Biochemist: The target is a Paenibacillus protein related to glycosyl hydrolase family 28, possibly just one domain of it. The site combines helical surface with a neighbouring loop, and the binder is a nanobody, numbered sequentially rather than by an antibody scheme.

Target: MKATKLACNEALPFDMPEVELPVFPDCTFNIADFGAIGDGLSDNTEAFASAIEGCASQGGGTVLIPAGLWLTGPIRLQSGIRLHAEAGALVMFSAN

Starting nanobody: QVQLQESGGGLVQPGGSLRLSCAASGFTVYYFVMGWFRQAPGKEREFVAASIWIRGSTNYADSVKGRFTISTDNAKNTVYLQMNSLNSGDTAVYYCAASYGNPGDVSDPENYNYWGQGTQVTVSS

The predicted pose of the binder on its target:
């Protein structure tokens, strides 16, 4: 058996009347895995960008922002990417 | 669709060298943890090497340190394993693997999401 994708590519497989849901790949890219530090002080611009680019490179999915204080510069989203902030997450944008 | 395809395996004499290639499609290797594992008959898959290119770090199993080198060609979206000073203990099927999340322990095969089909390396006189 070929194990090519275990957590991705799952579309909603059922007939769903009257509710239109966005369909995103079932892959989660956590910004902390890309070096983000949720201390309100560390610059996380590159960590956000890297998580987004990695996610986009395999066709999209979810970029997860866990609980914490996340200082960052501008964020550029791409098609097929959902930015999901968990409870307790605060994203702060640098004036610089 | 994500695919990993290993190549470059074969028969080699003790002390010889081989370079394995892992061509990736459907994702960009730069953003992933890329790993090499190997499996001899009747044994569990064994960690060989891993690279987290975005963080600039590499890890090797003790049994291959100094002899094997993992590298990448981002333009070709390909990961390599240069194997030098081969001995009979290196005989195995070699697998390329990729993880998009934080594997925590890069040596644990359960932390990898995508796997290639493997390429046979045989070291014999």
């Amino acid at each position: 058996m070929k194990a090519t994708k275990l957590a991705c590519n799952e579309a909603l497989p059922f007939d769903m009347p009257e509710v239109e849901l966005p369909v995103f790949p079932d892959c989660t890219f956590n910004i902390a895995d890309f070096g983000a530090i949720g201390d309100g002080l560390s610059d996380n611009t590159e960590a956000f960008a890297s998580a987004i680019e990695g996610c986009a490179s395999q066709g999209g999915g979810t970029v997860l922002i866990p609980a914490g204080l996340w200082l960052t510069g501008p964020i550029r989203l791409q098609s097929g990417i959902r930015l999901h902030a968990e409870a307790g997450a605060l994203v702060m944008f640098s004036a610089n | 669709q994500v695919q990993l395809q290993e190549s470059g395996g074969g028969l080699v004499q003790p002390g010889g060298s081989l370079r394995l290639s892992c061509a990736a499609s459907g994702f960009t290797v730069y953003y992933f943890v890329m790993g090499w594992f190997r499996q001899a008959p009747g044994k569990e898959r064994e960690f060989v090497a891993a690279s987290i290119w975005i963080r600039g770090s590499t890890n090797y199993a003790d049994s291959v340190k100094g002899r094997f080198t993992i590298s990448t060609d981002n333009a070709k979206n390909t990961v390599y394993l240069q194997m030098n000073s081969l001995n009979s203990g290196d005989t195995a099927v070699y697998y390329c693997a990729a993880s998009y999340g934080n594997p925590g322990d890069v040596s644990d095969p359960e932390n990898y999401n995508y796997w290639g089909q493997g390429t046979q390396v045989t070291v014999s006189s």

Structural biologist: Every structure and binding effect here is computed, not measured. The target's helices contribute D33, F34, S50, E53, G54, S57 and Q58, and its loop runs from D26 to F29. The nanobody approaches with CDR1 and CDR3.

Biochemist: In CDR1, F27 rests against target Q58. Would F27L change predicted binding?

Structural biologist: Yes, it is predicted to bind more weakly, with no reliable pose. Leucine may be a poor substitute for a flat ring against glutamine. The starting design remains the current lead.

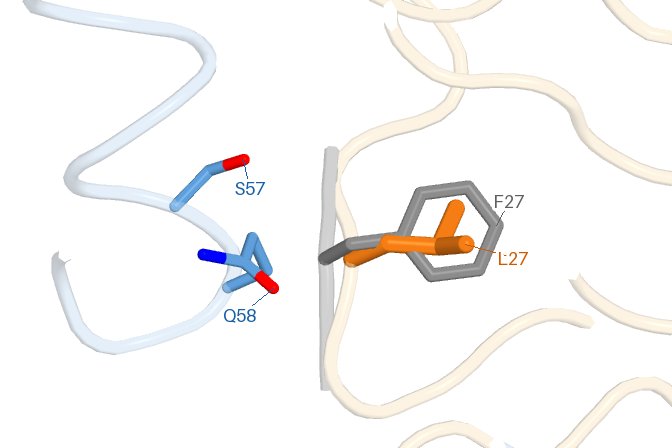
F27L overlaid on the earlier pose near target S57 and Q58, with the old side chain gray, the new one orange and target residues blue. Only one of the repeated predictions is pictured each time, with dashes for its possible hydrogen bonds; only those that persist from model to model count as bonds in the text.

Biochemist: Y100 in CDR3 packs against target C8, C27 and F29. Characterise the effect of Y100L.

Structural biologist: Strongly unfavourable: predicted binding suffers, and the placement becomes uncertain. Greasiness alone apparently doesn't satisfy this hydrophobic patch, so shape probably matters.

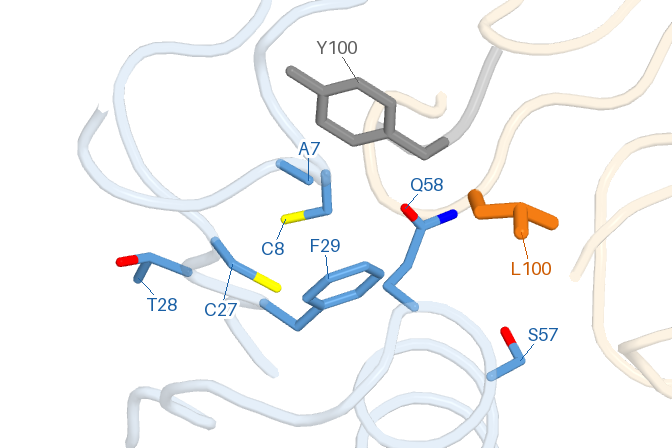
Y100L near target C8, C27 and F29.

Biochemist: Also in CDR3, N102 lies against target D33, and N113 grazes target K5 and L6. Do N102F and N113H make the binder stickier?

Structural biologist: Yes, stickier by prediction, and this variant becomes the current lead. The pose shifts, F102 packs against target D33 and F34, and H113 has no consistent contact. Ring-on-ring packing could explain the gain, but neither mutation is isolated.

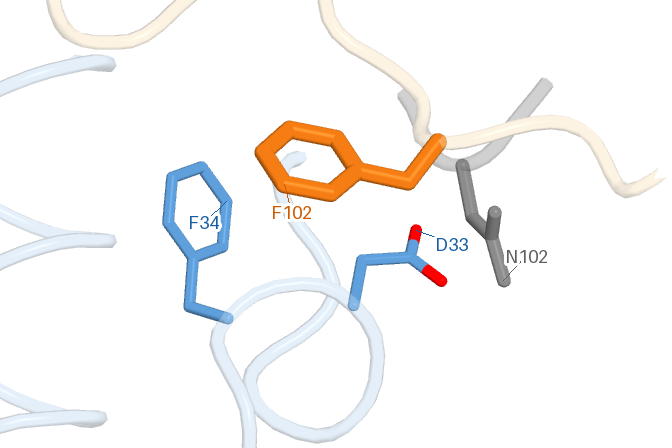
N102F beside target D33 and F34.

Biochemist: Y31 in CDR1 now covers target F34, S50, E53 and G54. What happens with Y31W?

Structural biologist: Predicted binding deteriorates sharply, and no dependable pose emerges. The target's glycine lets a ring lie close to the helix, and tryptophan may be too large for that spot.

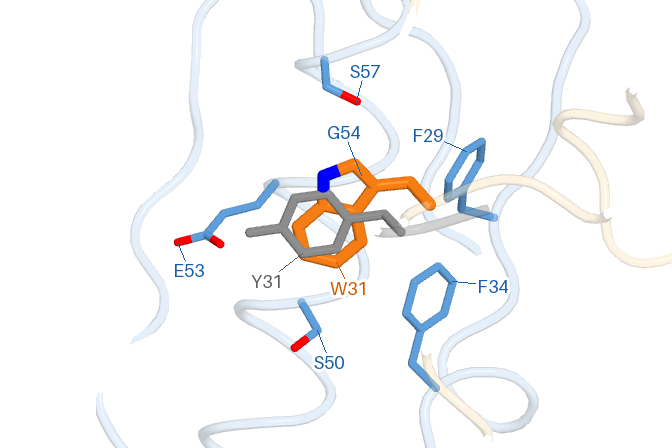
Y31W near target F34, S50, E53 and G54.

Biochemist: V33 in CDR1, W53 in CDR2 and S99 in CDR3 make no lasting contact, while Y100 touches target C27 and F29. Say whether V33T, W53Y, S99A and Y100P together raise binding.

Structural biologist: They do in the prediction, and all four enter the current lead. T33, Y53 and A99 have no steady contact, but P100 touches target C27, F29 and F34. In the shifted pose, F102 forms a backbone-to-backbone hydrogen bond with target D33, and H113 and Y114 reach target C27. Binder F32 leaves target Q58, and binder R55 loses its hydrogen bond to the target D33 backbone. Proline may brace CDR3 in a useful shape, though the credit belongs to the set.

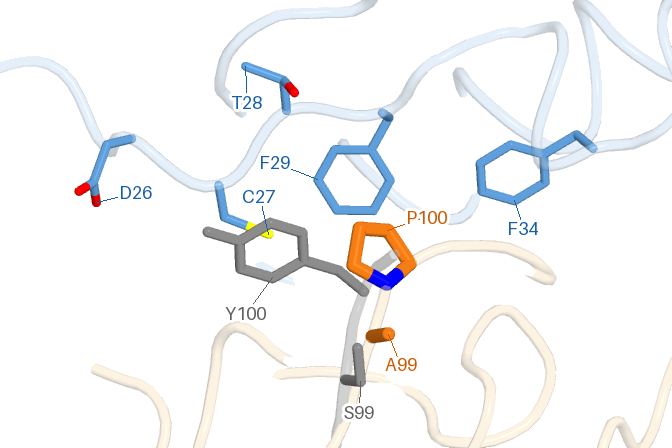
Y100P and S99A near target C27, F29 and F34.

Biochemist: Y31 sits on target S50, E53 and G54. Y114 in CDR3 packs on target C27 and hydrogen-bonds to target Q58. Would Y31S with Y114L bind any differently?

Structural biologist: Yes, far more weakly by prediction, with no trustworthy pose. Serine covers little of the helix and leucine has no hydroxyl to offer, so either could be responsible.

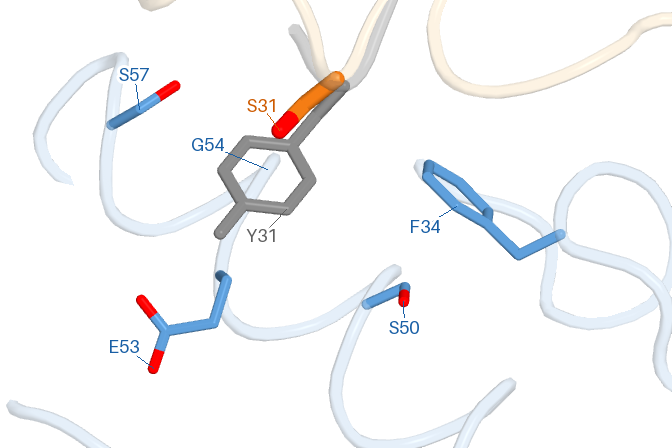
Y31S overlaid on the earlier pose near target S50, E53 and G54.

Biochemist: G101 in CDR3 brushes target D33 and F34. F102 packs on those and target G35, besides making its backbone bond. Characterise G101R with F102A.

Structural biologist: Very unfavourable: modelled binding suffers and the pose is unresolved. Arginine might seem suited to a nearby aspartate, but it could crowd a tight turn, while alanine removes the ring's packing.

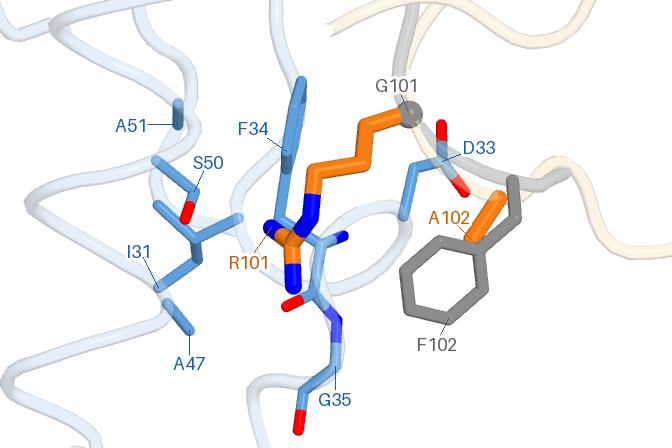
G101R and F102A overlaid on the earlier pose near target D33, F34 and G35.

Biochemist: In CDR1, G26 skims target S57 and Q58, Y31 lies on the helix, and F32 packs on target F29. Y114 holds target C27 and Q58. Do G26E, Y31F, F32R and Y114H make it stickier?

Structural biologist: No, it is expected to be much less sticky, and no convincing pose forms. Putting a charge against target F29 is one plausible cost, but the mutations can't be separated.

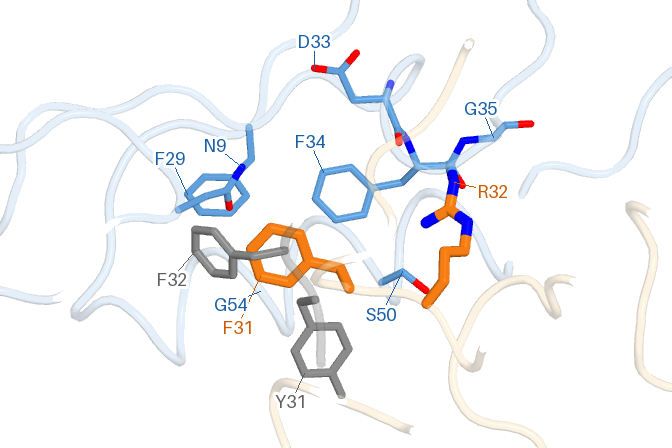
Y31F and F32R near target F29, S50 and G54.

Biochemist: P100 nestles against target C27, F29 and F34. What happens with P100H?

Structural biologist: Binding probably deteriorates, according to the prediction. Histidine keeps target F29 and hydrogen-bonds to the target T28 backbone, but the pose moves, and H113 and Y114 both come off target C27. The new bond apparently doesn't repay the lost packing.

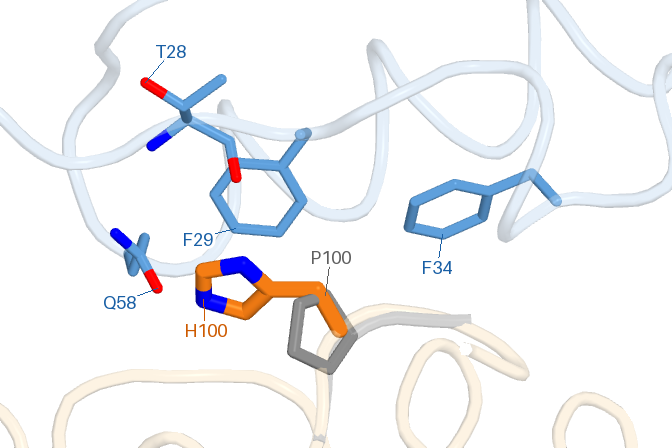
P100H near target T28, F29 and F34, with the old binder overlaid on the new pose.

Biochemist: In the current lead, H113 packs on target D26 and C27 and hydrogen-bonds to that aspartate. Y31 covers the helix, P100 the hydrophobic patch, and G101 grazes target D33 and F34. Say whether Y31D, P100K, G101Q and H113N raise binding.

Structural biologist: They don't; predicted binding falls steeply, leaving no reliable pose. Aspartate near target E53 and lysine against nonpolar residues both look costly, though neither is isolated.

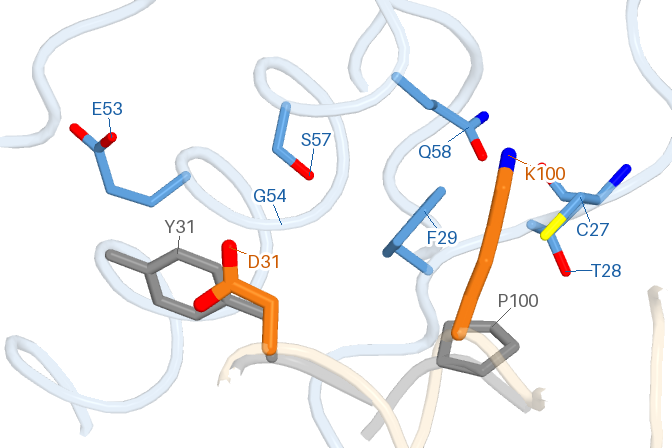
Y31D and P100K overlaid on the earlier pose near target C27, F29 and E53.

Biochemist: Y114F removes just the hydroxyl from the tyrosine that meets target C27 and Q58. Would binding differ?

Structural biologist: Yes, it is predicted to be much weaker. F114 only grazes target Q58. As the pose shifts, Y31 gains target F34 and F32 gains target Q58, but P100 loses target F34 and F102 loses its backbone bond. The hydroxyl's hydrogen bond probably helps hold all of CDR3 in register.

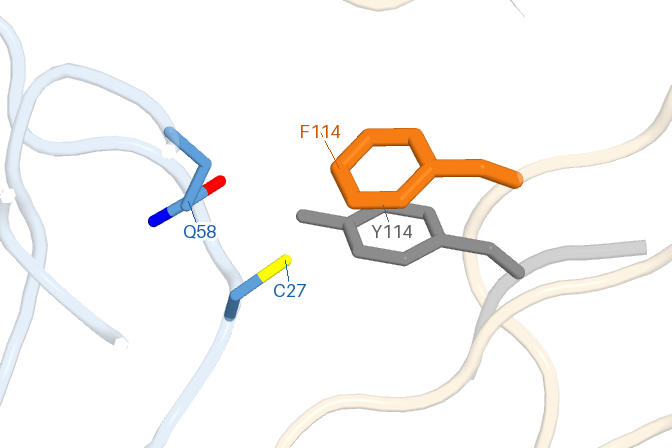
Y114F beside target C27 and Q58.

Biochemist: Along CDR3, A99 has no steady contact, P100 sits on the hydrophobic patch, F102 holds target D33 to G35, and P103 brushes target D33. Characterise A99R, P100Y, F102N and P103S together.

Structural biologist: Unfavourable: computed binding suffers. R99 finds no steady partner, Y100 touches target T28 and F29, N102 rests on target D33, and S103 makes a backbone hydrogen bond with it. The shift brings F32 onto target G54 and Y53 onto target F34 and S50, but takes H113 and Y114 off target C27. Losing that packing and the bond at position 102 may outweigh the gains.

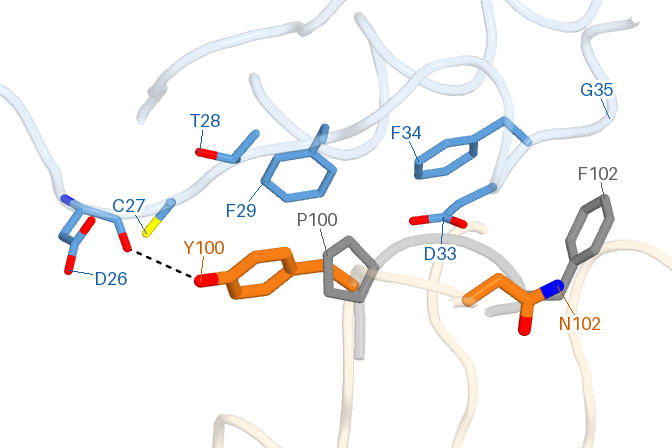
P100Y and F102N near target T28, F29 and D33.

Biochemist: I54 in CDR2 just reaches target S50, and F102 lies along target D33 to G35. Do I54A and F102L make it stickier?

Structural biologist: No, far less sticky in the prediction. The nanobody docks differently, with A54 on target D33 and F34 and L102 only grazing target T28. Either mutation might destabilise the earlier arrangement.

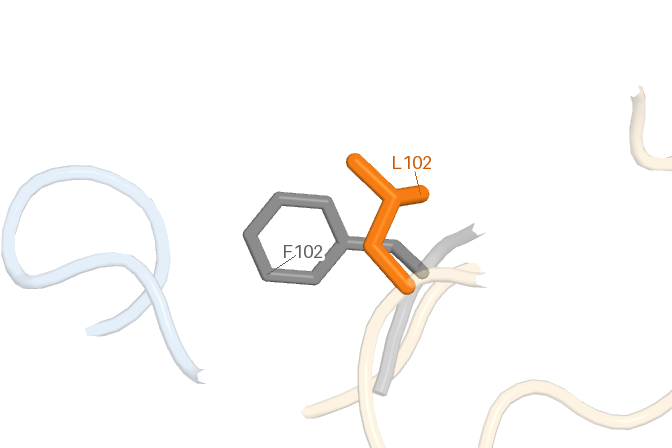
F102L with the old binder overlaid on the new pose and no target residue close enough to draw.

Biochemist: G26 skims target S57 and Q58, while Y114 engages target C27 and Q58. What happens with G26E and Y114L?

Structural biologist: Predicted binding deteriorates badly. The pose shifts, E26 still only skims the same residues, and L114 has no stable contact. Given Y114F, losing the tyrosine could be explanation enough.

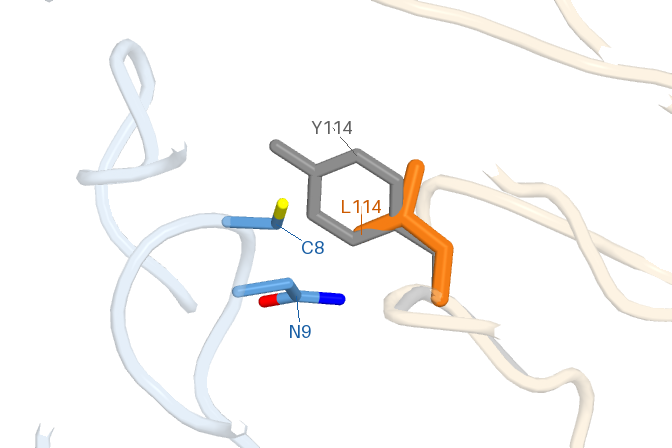
Y114L near target C8 and N9, with the old binder overlaid on the new pose.

Biochemist: R55 in CDR2 has no steady contact now, and P100 touches target C27, F29 and F34. Say whether R55G with P100Y raises binding.

Structural biologist: It doesn't; it lowers predicted binding. G55 has no steady contact either, and Y100 keeps only target C27 and F29. With the shift, F32 gains target G54 and Q58, and Y53 hydrogen-bonds to the target F34 backbone. However, F102 stops packing on target D33 and F34, and H113 leaves target C27. As with histidine, a bulky ring at 100 may displace its neighbours.

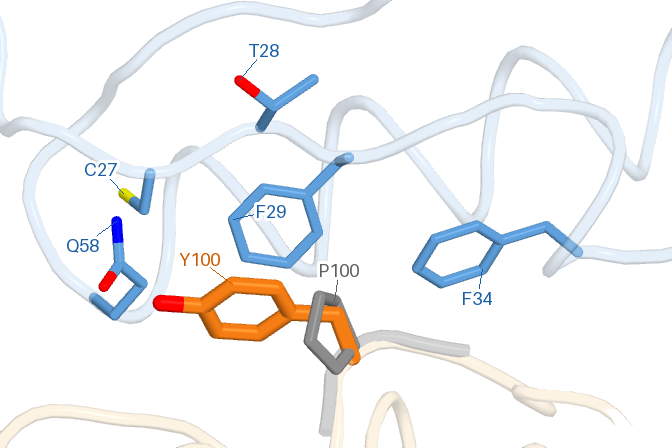
P100Y near target C27, F29 and F34.

Biochemist: F27 rests on target Q58, P100 on the hydrophobic patch, and F102 and P103 meet target D33. Would F27L, P100D, F102L and P103H alter binding?

Structural biologist: Yes, it is modelled as far weaker, without a dependable pose. F27L is already unfavourable alone, and aspartate on a nonpolar surface may add to the cost.

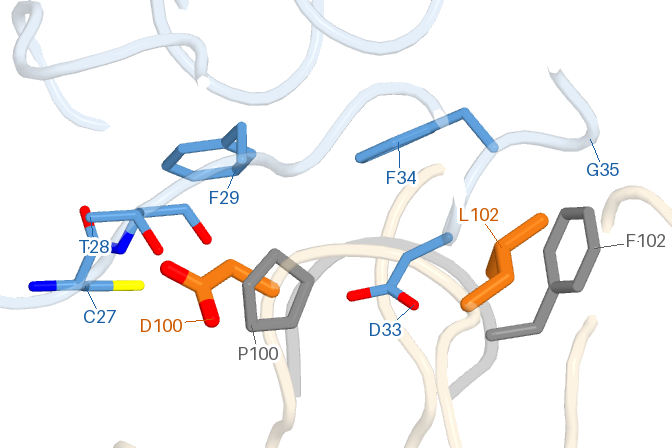
P100D and F102L overlaid on the earlier pose near target F29, D33 and F34.

Biochemist: F27 and Y31 lie along the target's helix, while P100 and F102 flank target F34. Characterise F27I, Y31W, P100I and F102L together.

Structural biologist: Strongly unfavourable: expected binding suffers and the placement is uncertain. All the replacements are hydrophobic, again suggesting that shape matters, though Y31W alone might account for it.

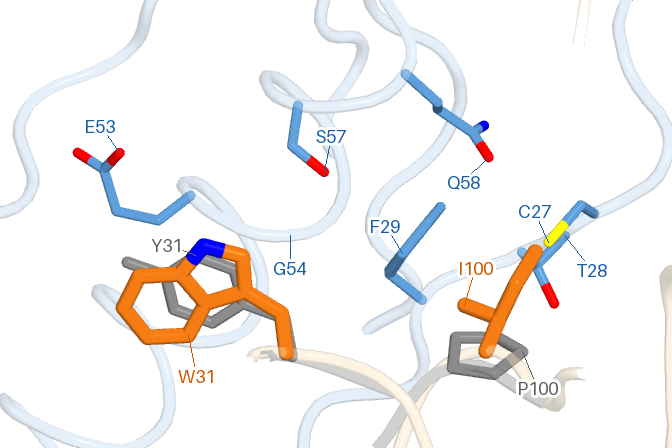
Y31W and P100I overlaid on the earlier pose near target F29, E53 and G54.

Biochemist: G26 lightly touches target S57 and Q58, and G101 lightly touches target D33 and F34. Do G26K and G101E make it stickier?

Structural biologist: No, much less sticky by prediction, with no settled pose. Glutamate could be repelled by target D33, but arginine and glutamine at 101 also appear in weaker variants, so limited room or backbone strain is a more general guess. Neither glycine is changed alone.

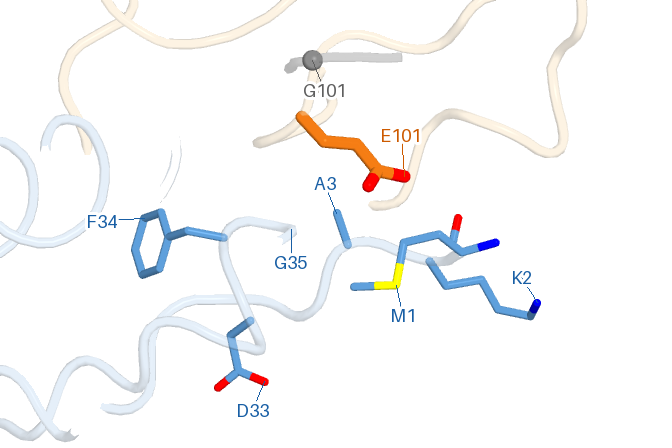
G101E near target D33, F34 and G35.

Biochemist: I54 makes only glancing contact with target S50. What happens with I54L?

Structural biologist: Predicted binding improves greatly, making this the current lead. L54 itself has no steady contact. The pose shifts so that neighbouring Y53 packs on target F34 and hydrogen-bonds to target S50. F102 gives up packing on target D33 and F34 but keeps its backbone bond. The effect looks indirect: moving the side-chain branch away from the backbone may let CDR2 present Y53 better.

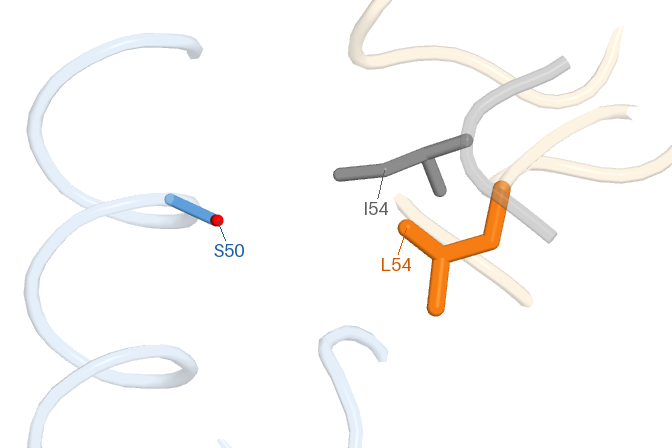
I54L near target S50.

Biochemist: Which design is best overall?

Structural biologist: That one, carrying V33T, W53Y, I54L, S99A, Y100P, N102F and N113H. It has a confidently modelled interface and is predicted to bind far better than the start.

Final nanobody: QVQLQESGGGLVQPGGSLRLSCAASGFTVYYFTMGWFRQAPGKEREFVAASIYLRGSTNYADSVKGRFTISTDNAKNTVYLQMNSLNSGDTAVYYCAAAPGFPGDVSDPENYHYWGQGTQVTVSS

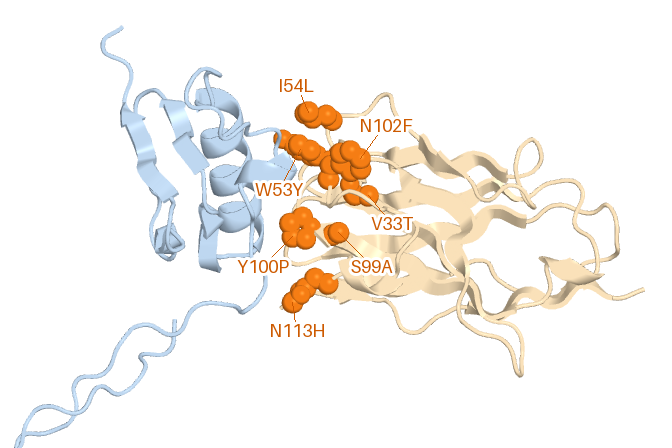
The whole final complex, with the target pale blue, the binder pale orange and side chains that differ from the start as orange spheres.

Biochemist: What does this target want from a binder?

Structural biologist: The predictions favour an aromatic CDR1, with F27 on target Q58, Y31 across target S50, E53 and G54, and F32 on target F29. Binder T28 adds a backbone hydrogen bond with target S57. In CDR2, they favour leucine at 54, with Y53 meeting target F34 and S50.

In CDR3, they favour compact proline at 100 against target C27, F29 and F34, and Y114 with its hydroxyl available to target Q58. H113 at target D26 and F102, backbone-bonded to target D33, complete the interface, though neither side chain is tested alone.

The clearest things to avoid are leucine at 27, tryptophan at 31, leucine or histidine at 100, and phenylalanine at 114. On evidence from combined mutations only, the predictions also favour keeping glycine at 26 and 101 and keeping charges off the target's hydrophobic patch.